# Fitting a minibinder to a sigma-70 region 2 domain

The surface this binder covers is made of several short stretches of helix and the loops that lead into them. It offers aromatic and aliphatic side chains, with a few charged groups among them. It belongs to an RNA polymerase sigma-70 region 2 domain-containing protein from an Actinomycetes bacterium. The structures here are computed models, so every effect on binding is a prediction rather than a measurement.

Target sequence: MPGDRLSATPHRCPGFVTDLVLRCADGEEEALGRLVDLFLPWVLGVVGEASSLMTDALAVEAFGRMWREAPGFDPKLGGAVAWVLEQARLTRVDTLRRGGLRSATAGD

Starting binder: MSEEERRRDERSERAFVRAVRFVGAVIFGSLPSDISPEEIKARLAEMRDEFEELIAEESNPFIRRDLSDMREKLIATYDRL

Modelled complex:
Amino acid sequence: MPGDRLSATPHRCPGFVTDLVLRCADGEEEALGRLVDLFLPWVLGVVGEASSLMTDALAVEAFGRMWREAPGFDPKLGGAVAWVLEQARLTRVDTLRRGGLRSATAGD
Amino acid sequence: MSEEERRRDERSERAFVRAVRFVGAVIFGSLPSDISPEEIKARLAEMRDEFEELIAEESNPFIRRDLSDMREKLIATYDRL
Repeated sequence: MPGDRLSATPHRCPGFVTDLVLRCADGEEEALGRLVDLFLPWVLGVVGEASSLMTDALAVEAFGRMWREAPGFDPKLGGAVAWVLEQARLTRVDTLRRGGLRSATAGD
Repeated sequence: MSEEERRRDERSERAFVRAVRFVGAVIFGSLPSDISPEEIKARLAEMRDEFEELIAEESNPFIRRDLSDMREKLIATYDRL
């Protein structure tokens, strides 16, 4: 693993995952790599519900979404773990919408 | 920050990472096929209990939130088996 622990900010520690998302928002590519290292299997599980054949590509899309959306993350409004899972869910929803006009999974 | 706080943070972080990876293996189905559902549930319950202790000792609200979110995920994973 890189380092002894997740990198800390100079401020009070904002939590393990929140720190990574905030560092992504600051442009630190290593923080995105850490999110992948930690959450790839969780993300694969979420996006795989949309398409087992495209699961790997959808996971890449989900982490790309995390990178793009990290500047909008507000730790005062919610937890970073939930936020990571939400990005995967939104990728799944977009995929199902592109594949058809439904419906039940879009509502999750 | 004191050496004692640093060591506590590192302990919690290691437990957090172990739990994330175990839950990931359960969700994605990458555990060895000879591990029984009973053993998986026992491991999840053991981790849940560990996280309850870590949360009780944690004064940093940001770390406590990460631990609490993970505890909820451990419970949800247990309940789906």

The 81-residue binder meets the target mainly through its helices 1 and 3. Each round makes substitutions in the parent, the best design so far, and is judged against it.

## Round 1: S12R+D66R

What do two new arginines do? S12R+D66R is far inferior by the score. In the parent, Ser12 on helix 1 lies against target Phe16, and Asp66 on helix 3 hydrogen-bonds to the backbone of target Phe16 and Val17. The variant has no reliable bound arrangement. Those target residues begin a helix, where exposed backbone NH groups typically welcome a negative charge, so Arg66 is a plausible culprit, though Arg12 may contribute.

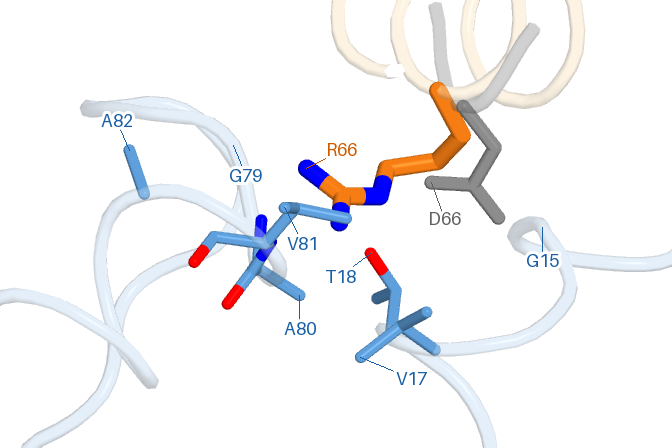
D66R near target Gly15, Val17, Thr18 and Val81, with the variant laid onto the parent's pose, the old side chain gray, the new one orange and target residues blue. Throughout, dashed lines are the polar contacts of just the one model drawn; the description keeps to bonds found in a majority of the models.

## Round 2: G24W+R65G

Can one helix gain a large side chain while the other loses one? G24W+R65G is expected to be a much weaker binder. Trp24 on helix 1 presses against target Pro41 and Trp42, which glycine only grazed. Gly65 on helix 3 gives up the arginine's hydrogen bonds to the backbone of target Pro75 and Gly78. Binder Val20 and Met70 also lose interactions with target Trp42, hinting that the new ring disturbs its neighbors.

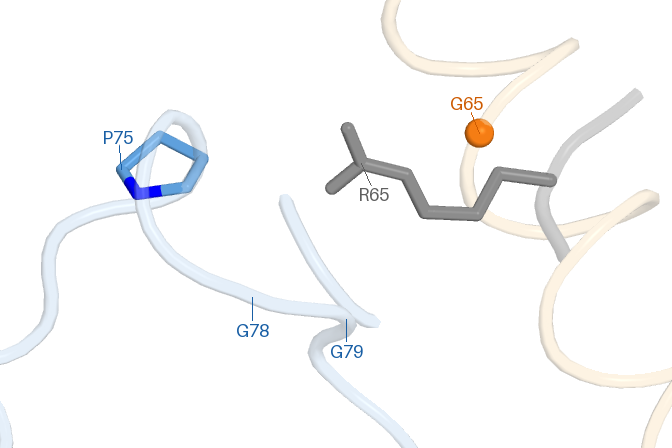
R65G beside target Pro75, Gly78 and Gly79.

## Round 3: D9I+M70F

How about more hydrophobic side chains on both helices? By the score, D9I+M70F is inferior. Ile9 on helix 1 makes no lasting contact, while Phe70 on helix 3 rests on target Trp42 as methionine did. Binder Val20, however, loses its packing against target Phe39 and Trp42. The rigid ring may crowd this part of the interface.

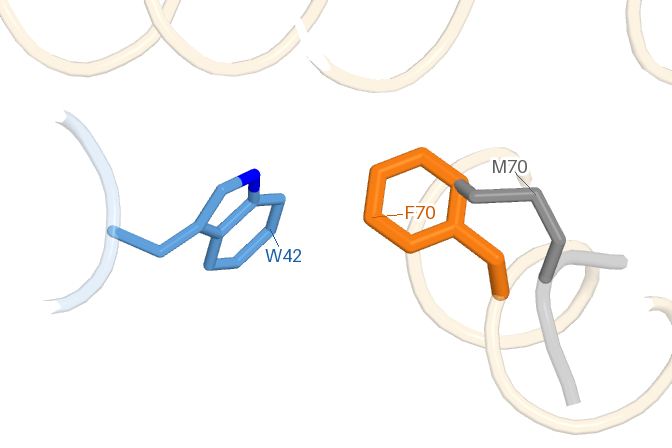
M70F next to target Trp42.

## Round 4: F62Y+R65T

What follows from adding two hydroxyl groups to helix 3? F62Y+R65T is expected to be a stronger binder. Phe62 lay against target Cys13, whereas Tyr62 meets target Pro14, Thr18 and Pro75. Thr65 drops the arginine's backbone hydrogen bonds and just brushes target Gly79, while binder Asp69 gains a hydrogen bond to the backbone of target Ala82. Helix 3 may sit better this way, though neither substitution can take sole credit. This design becomes the parent.

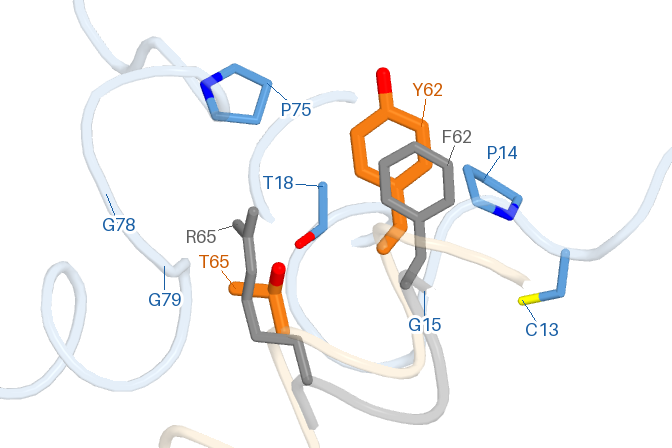
F62Y+R65T among target Cys13, Pro14, Thr18, Pro75 and Gly79.

## Round 5: F16I+N60L+M70D

How does the binder take changes to both helices and a loop? F16I+N60L+M70D proves far inferior by the score. In the parent, Phe16 on helix 1 nestles against target Phe16, Val17 and Val81, Met70 covers target Trp42, and loop residue Asn60 hardly reaches the target. The variant cannot be placed with confidence. Shrinking the ring and putting a charge beside the tryptophan could each spoil hydrophobic packing.

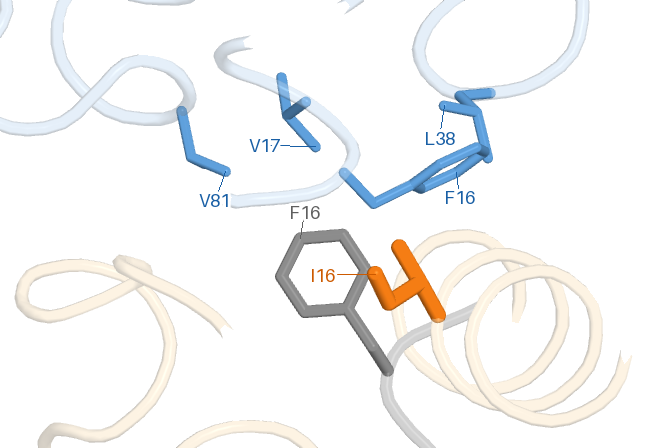
F16I with target Phe16, Val17, Leu38 and Val81.

## Round 6: R21H+D69Y

What if two charged residues become rings? The prediction for R21H+D69Y is a weaker binder. His21 on helix 1 remains at the fringe, near target Asp37 and Leu38. Tyr69 on helix 3 reaches target Leu85 but forfeits the hydrogen bond to the backbone of target Ala82, and binder Ile27 slips off target Trp42. Losing arginine's charge near Asp37 might also matter, but the causes cannot be separated here.

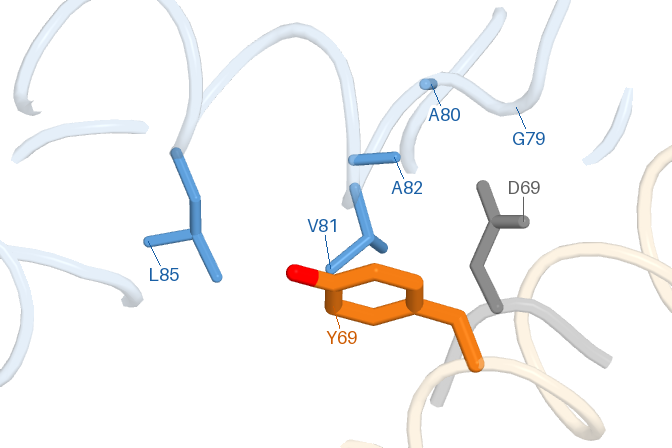
D69Y alongside target Gly79, Val81, Ala82 and Leu85.

## Round 7: D9F+D66E+D69Y

What comes of replacing three aspartates? D9F+D66E+D69Y is superior by the score. Phe9 on helix 1 settles onto target Phe16, which aspartate scarcely touched. Glu66 keeps the hydrogen bonds to the backbone of target Phe16, Val17 and Thr18 and to the Thr18 side chain, and adds packing against target Gly15 and Phe16. Its extra methylene may let the acid fit more snugly.

Tyr69 lies on target Val81, Ala82 and Leu85 as in round 6, so the different outcome probably reflects its companions. All three substitutions are carried forward.

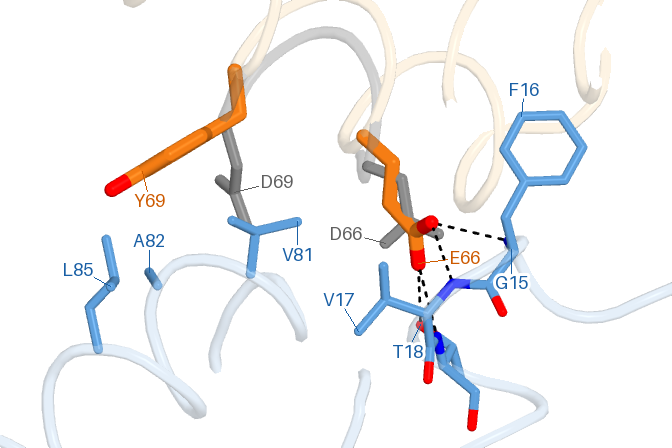
D66E+D69Y with target Gly15, Phe16, Val17, Thr18, Val81, Ala82 and Leu85.

## Round 8: S68T+M70V

Do two beta-branched residues suit helix 3? S68T+M70V is expected to be a stronger binder. Neither serine nor threonine at 68 holds a contact with the target, and Val70 only skims target Trp42, where methionine packed. Meanwhile, binder Tyr69 gains contact with that tryptophan and Glu66 with target Val81. A smaller residue at 70 may let its neighbors move in, although Thr68 could act indirectly. The pair joins the parent.

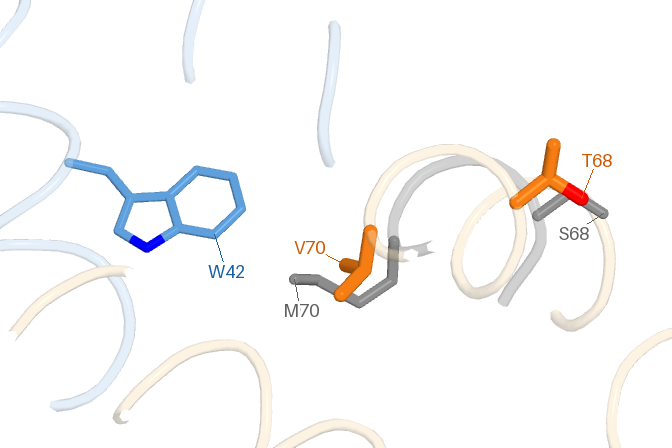
S68T+M70V with target Trp42.

## Round 9: E66D+K73A

What happens when two side chains on helix 3 are shortened? E66D+K73A comes out inferior by the score. Asp66 still bonds to the backbone of target Phe16 and Val17, but loses the hydrogen bonds to target Thr18 and the packing on target Gly15 and Phe16. Ala73 touches target Trp42 as lysine did. The acid's shorter reach is the more visible explanation, though the lysine may also matter.

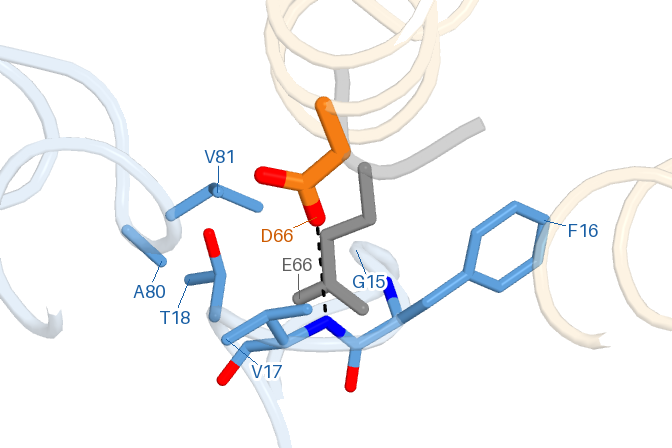
E66D facing target Gly15, Phe16, Val17 and Thr18.

## Round 10: F28R+Y62V

Does replacing two aromatic rings make a difference? F28R+Y62V is about level with the parent by the score. Arg28 on helix 1 keeps the contact with target Leu44 and adds target Pro41, presumably through its aliphatic stem. Val62 trades target Pro75 for Thr18. Both positions seem to have alternative ways to pack, and the parent stays.

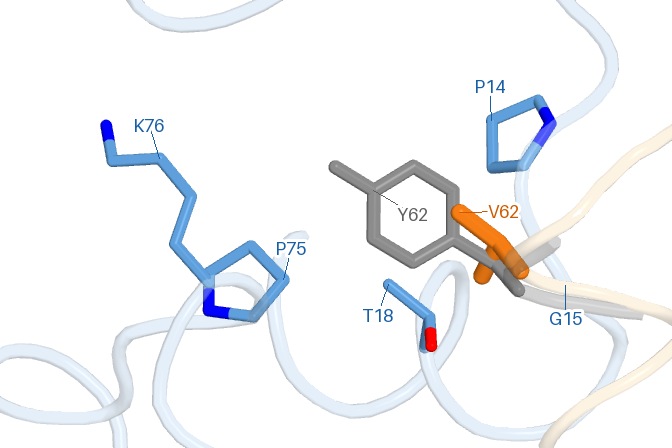
Y62V near target Pro14, Thr18 and Pro75.

## Round 11: S12A+E13I+E66H

Can two glutamates and a serine be exchanged together? S12A+E13I+E66H is predicted to be a far weaker binder. In the parent, Ser12 and Glu13 on helix 1 both flank target Phe16. The variant yields no dependable complex. Histidine lacks the carboxylate with which Glu66 grips the target backbone, a likely cause that this triple change cannot prove.

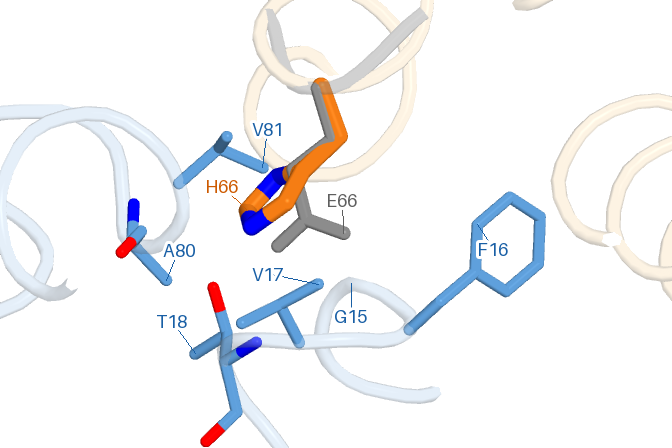
E66H near target Gly15, Phe16, Val17 and Thr18, with the variant laid onto the parent's pose.

## Round 12: S12A+E13Y+F28A

What if the changes are confined to helix 1? S12A+E13Y+F28A leaves the score essentially unchanged. Ala12 and Tyr13 both keep contact with target Phe16. Ala28 lets go of target Leu44 and only grazes target Pro41 and Gly45, so the ring at 28 looks dispensable. Since Ala12 is tolerated here, it is unlikely to explain round 11 alone.

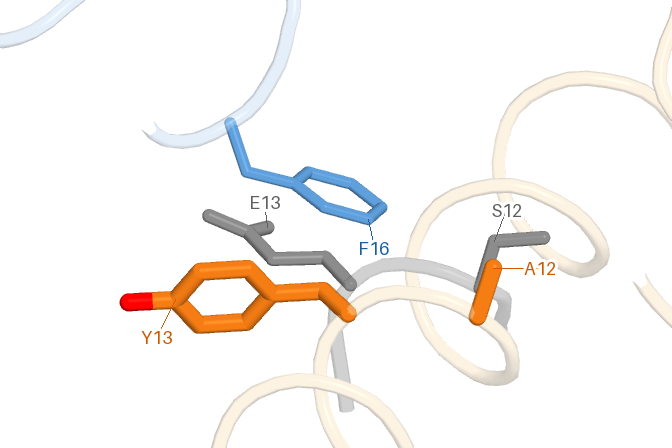
S12A+E13Y around target Phe16.

## Round 13: F16A+E66Q

How does the design fare with a ring removed and an acid turned into an amide? F16A+E66Q is far inferior by the score, and its placement on the target is uncertain. Alanine cannot fill the space that binder Phe16 occupied against target Phe16, Val17 and Val81. Glutamine matches the length of Glu66 but lacks its charge. Either loss could be responsible.

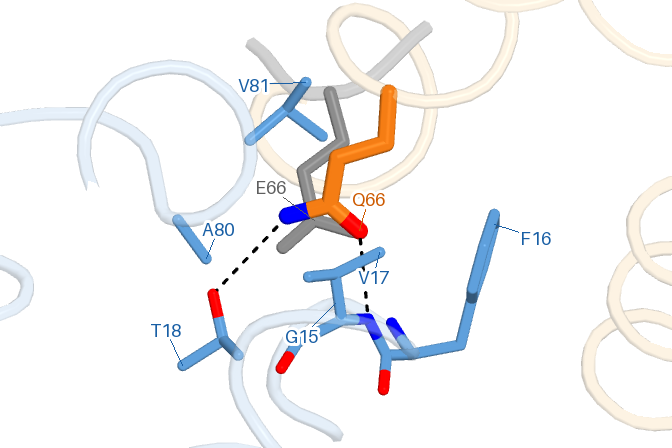
E66Q beside target Gly15, Phe16, Val17, Thr18 and Val81.

## Round 14: G24F+Y69I

What about adding a ring on helix 1 and removing one from helix 3? G24F+Y69I is expected to be a much weaker binder. Phe24 lies on target Pro41 and Trp42, but binder Val20 loses target Leu38 and Phe39, and Ile27 loses target Trp42. Of the tyrosine's partners, Ile69 retains only target Val81. As in round 2, bulk at 24 may wedge helix 1 out of place.

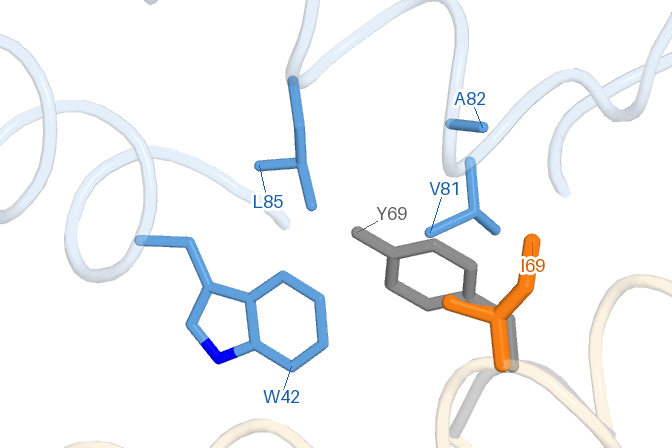
Y69I with target Trp42, Val81, Ala82 and Leu85.

## Round 15: Y62V+Y69A

What is the effect of trimming both tyrosines on helix 3? By the score, Y62V+Y69A roughly ties with the parent. Val62 again moves from target Pro75 to Thr18. Ala69 keeps target Val81 but gives up Trp42, Ala82 and Leu85. The contacts do not explain why this costs so little, but the result points toward Phe24 as the main problem in round 14.

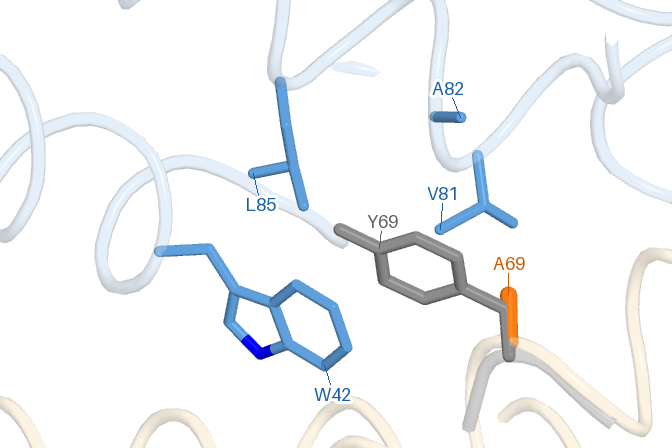
Y69A with target Trp42, Val81, Ala82 and Leu85.

## Round 16: E13D+E66Y+Y69F

Can an aromatic residue at 66 work alongside two conservative swaps? E13D+E66Y+Y69F is much inferior by the score, with no convincing bound model. Asp13 shortens a side chain that lay on target Phe16, and Phe69 removes only a hydroxyl. Both positions have tolerated larger changes, so suspicion falls on Tyr66, a bulky neutral ring in place of the backbone-binding acid.

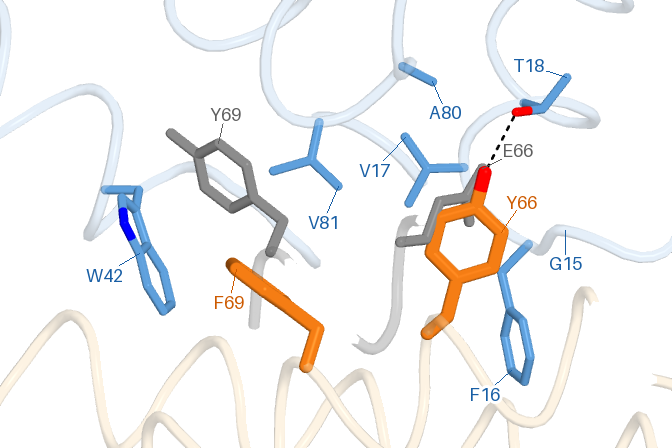
E66Y+Y69F among target Phe16, Val17, Thr18, Trp42 and Val81.

## Round 17: F9S+T65N

How do small polar residues do at 9 and 65? F9S+T65N is expected to bind about as well as the parent. Ser9 loses the ring's packing on target Cys13 and Phe16, keeping only a glancing contact with the latter. Asn65 brushes target Gly79, as threonine did, and also Ala80. Both positions appear peripheral, which suggests Phe9 was not the main source of the gain in round 7.

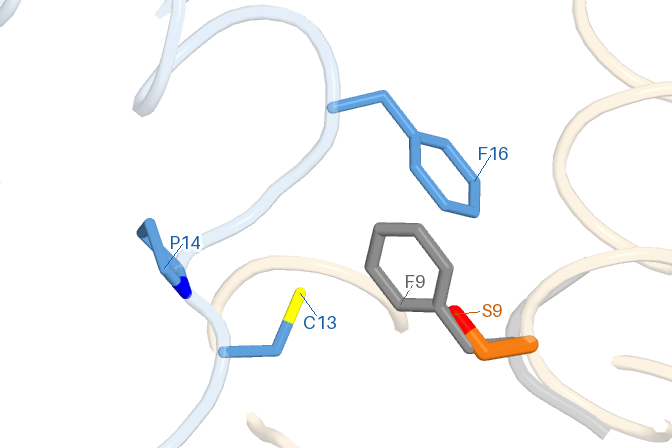
F9S near target Cys13, Pro14 and Phe16.

## Round 18: E13Y+E66D+K73A

What does a tyrosine at 13 do in combination with the substitutions of round 9? E13Y+E66D+K73A is expected to be a weaker binder. Tyr13 and Ala73 preserve their respective contacts with target Phe16 and Trp42, but Asp66 again loses the hydrogen bonds to target Thr18. The tyrosine does not make up for the other two changes.

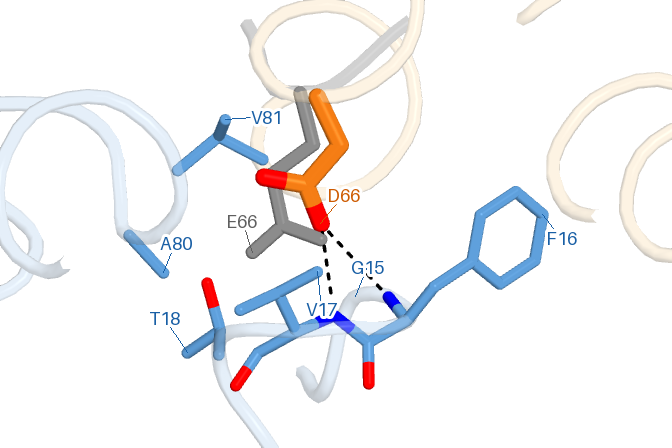
E66D with target Gly15, Phe16, Val17, Thr18 and Val81.

## The resulting design

The best design is the one from round 8, carrying D9F+F62Y+R65T+D66E+S68T+D69Y+M70V. It is far superior to the start by the score, and its interface is predicted with confidence.

Final binder: MSEEERRRFERSERAFVRAVRFVGAVIFGSLPSDISPEEIKARLAEMRDEFEELIAEESNPYIRTELTYVREKLIATYDRL

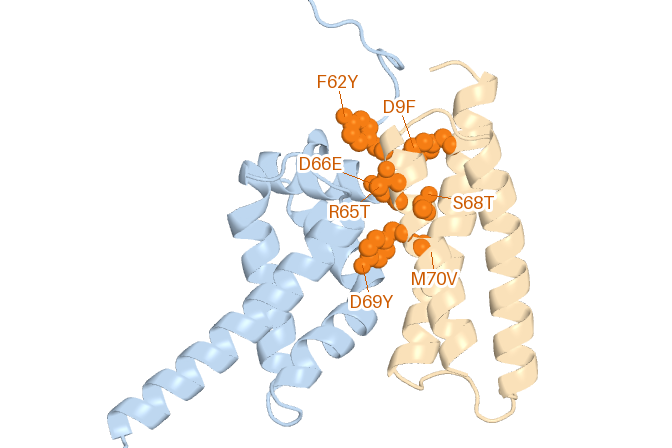
The whole final complex, with the target pale blue, the binder pale orange and side chains that differ from the start as orange spheres.

## What this target wants

The predictions favor an acid at binder position 66, preferably glutamate, hydrogen-bonded to the helix start formed by target Phe16, Val17 and Thr18. They also favor keeping binder Phe16 against target Phe16, Val17 and Val81. Every variant lacking that acid or that ring loses a reliable pose, although each carries other substitutions too.

Around target Trp42, the models favor hydrophobic packing without crowding. Binder Val20, Val23 and Ile27, never varied here, supply much of it, with Lys73 alongside. Glycine at 24 and a compact nonpolar residue such as valine at 70 fit the best design. Large rings at either position, or aspartate at 70, appear only in inferior variants and are best avoided.

Binder positions 9, 12, 13, 28, 62, 65 and 69 each accept some alternatives with little predicted change. They offer room for variation, provided the backbone-binding acid and the central hydrophobic packing stay in place.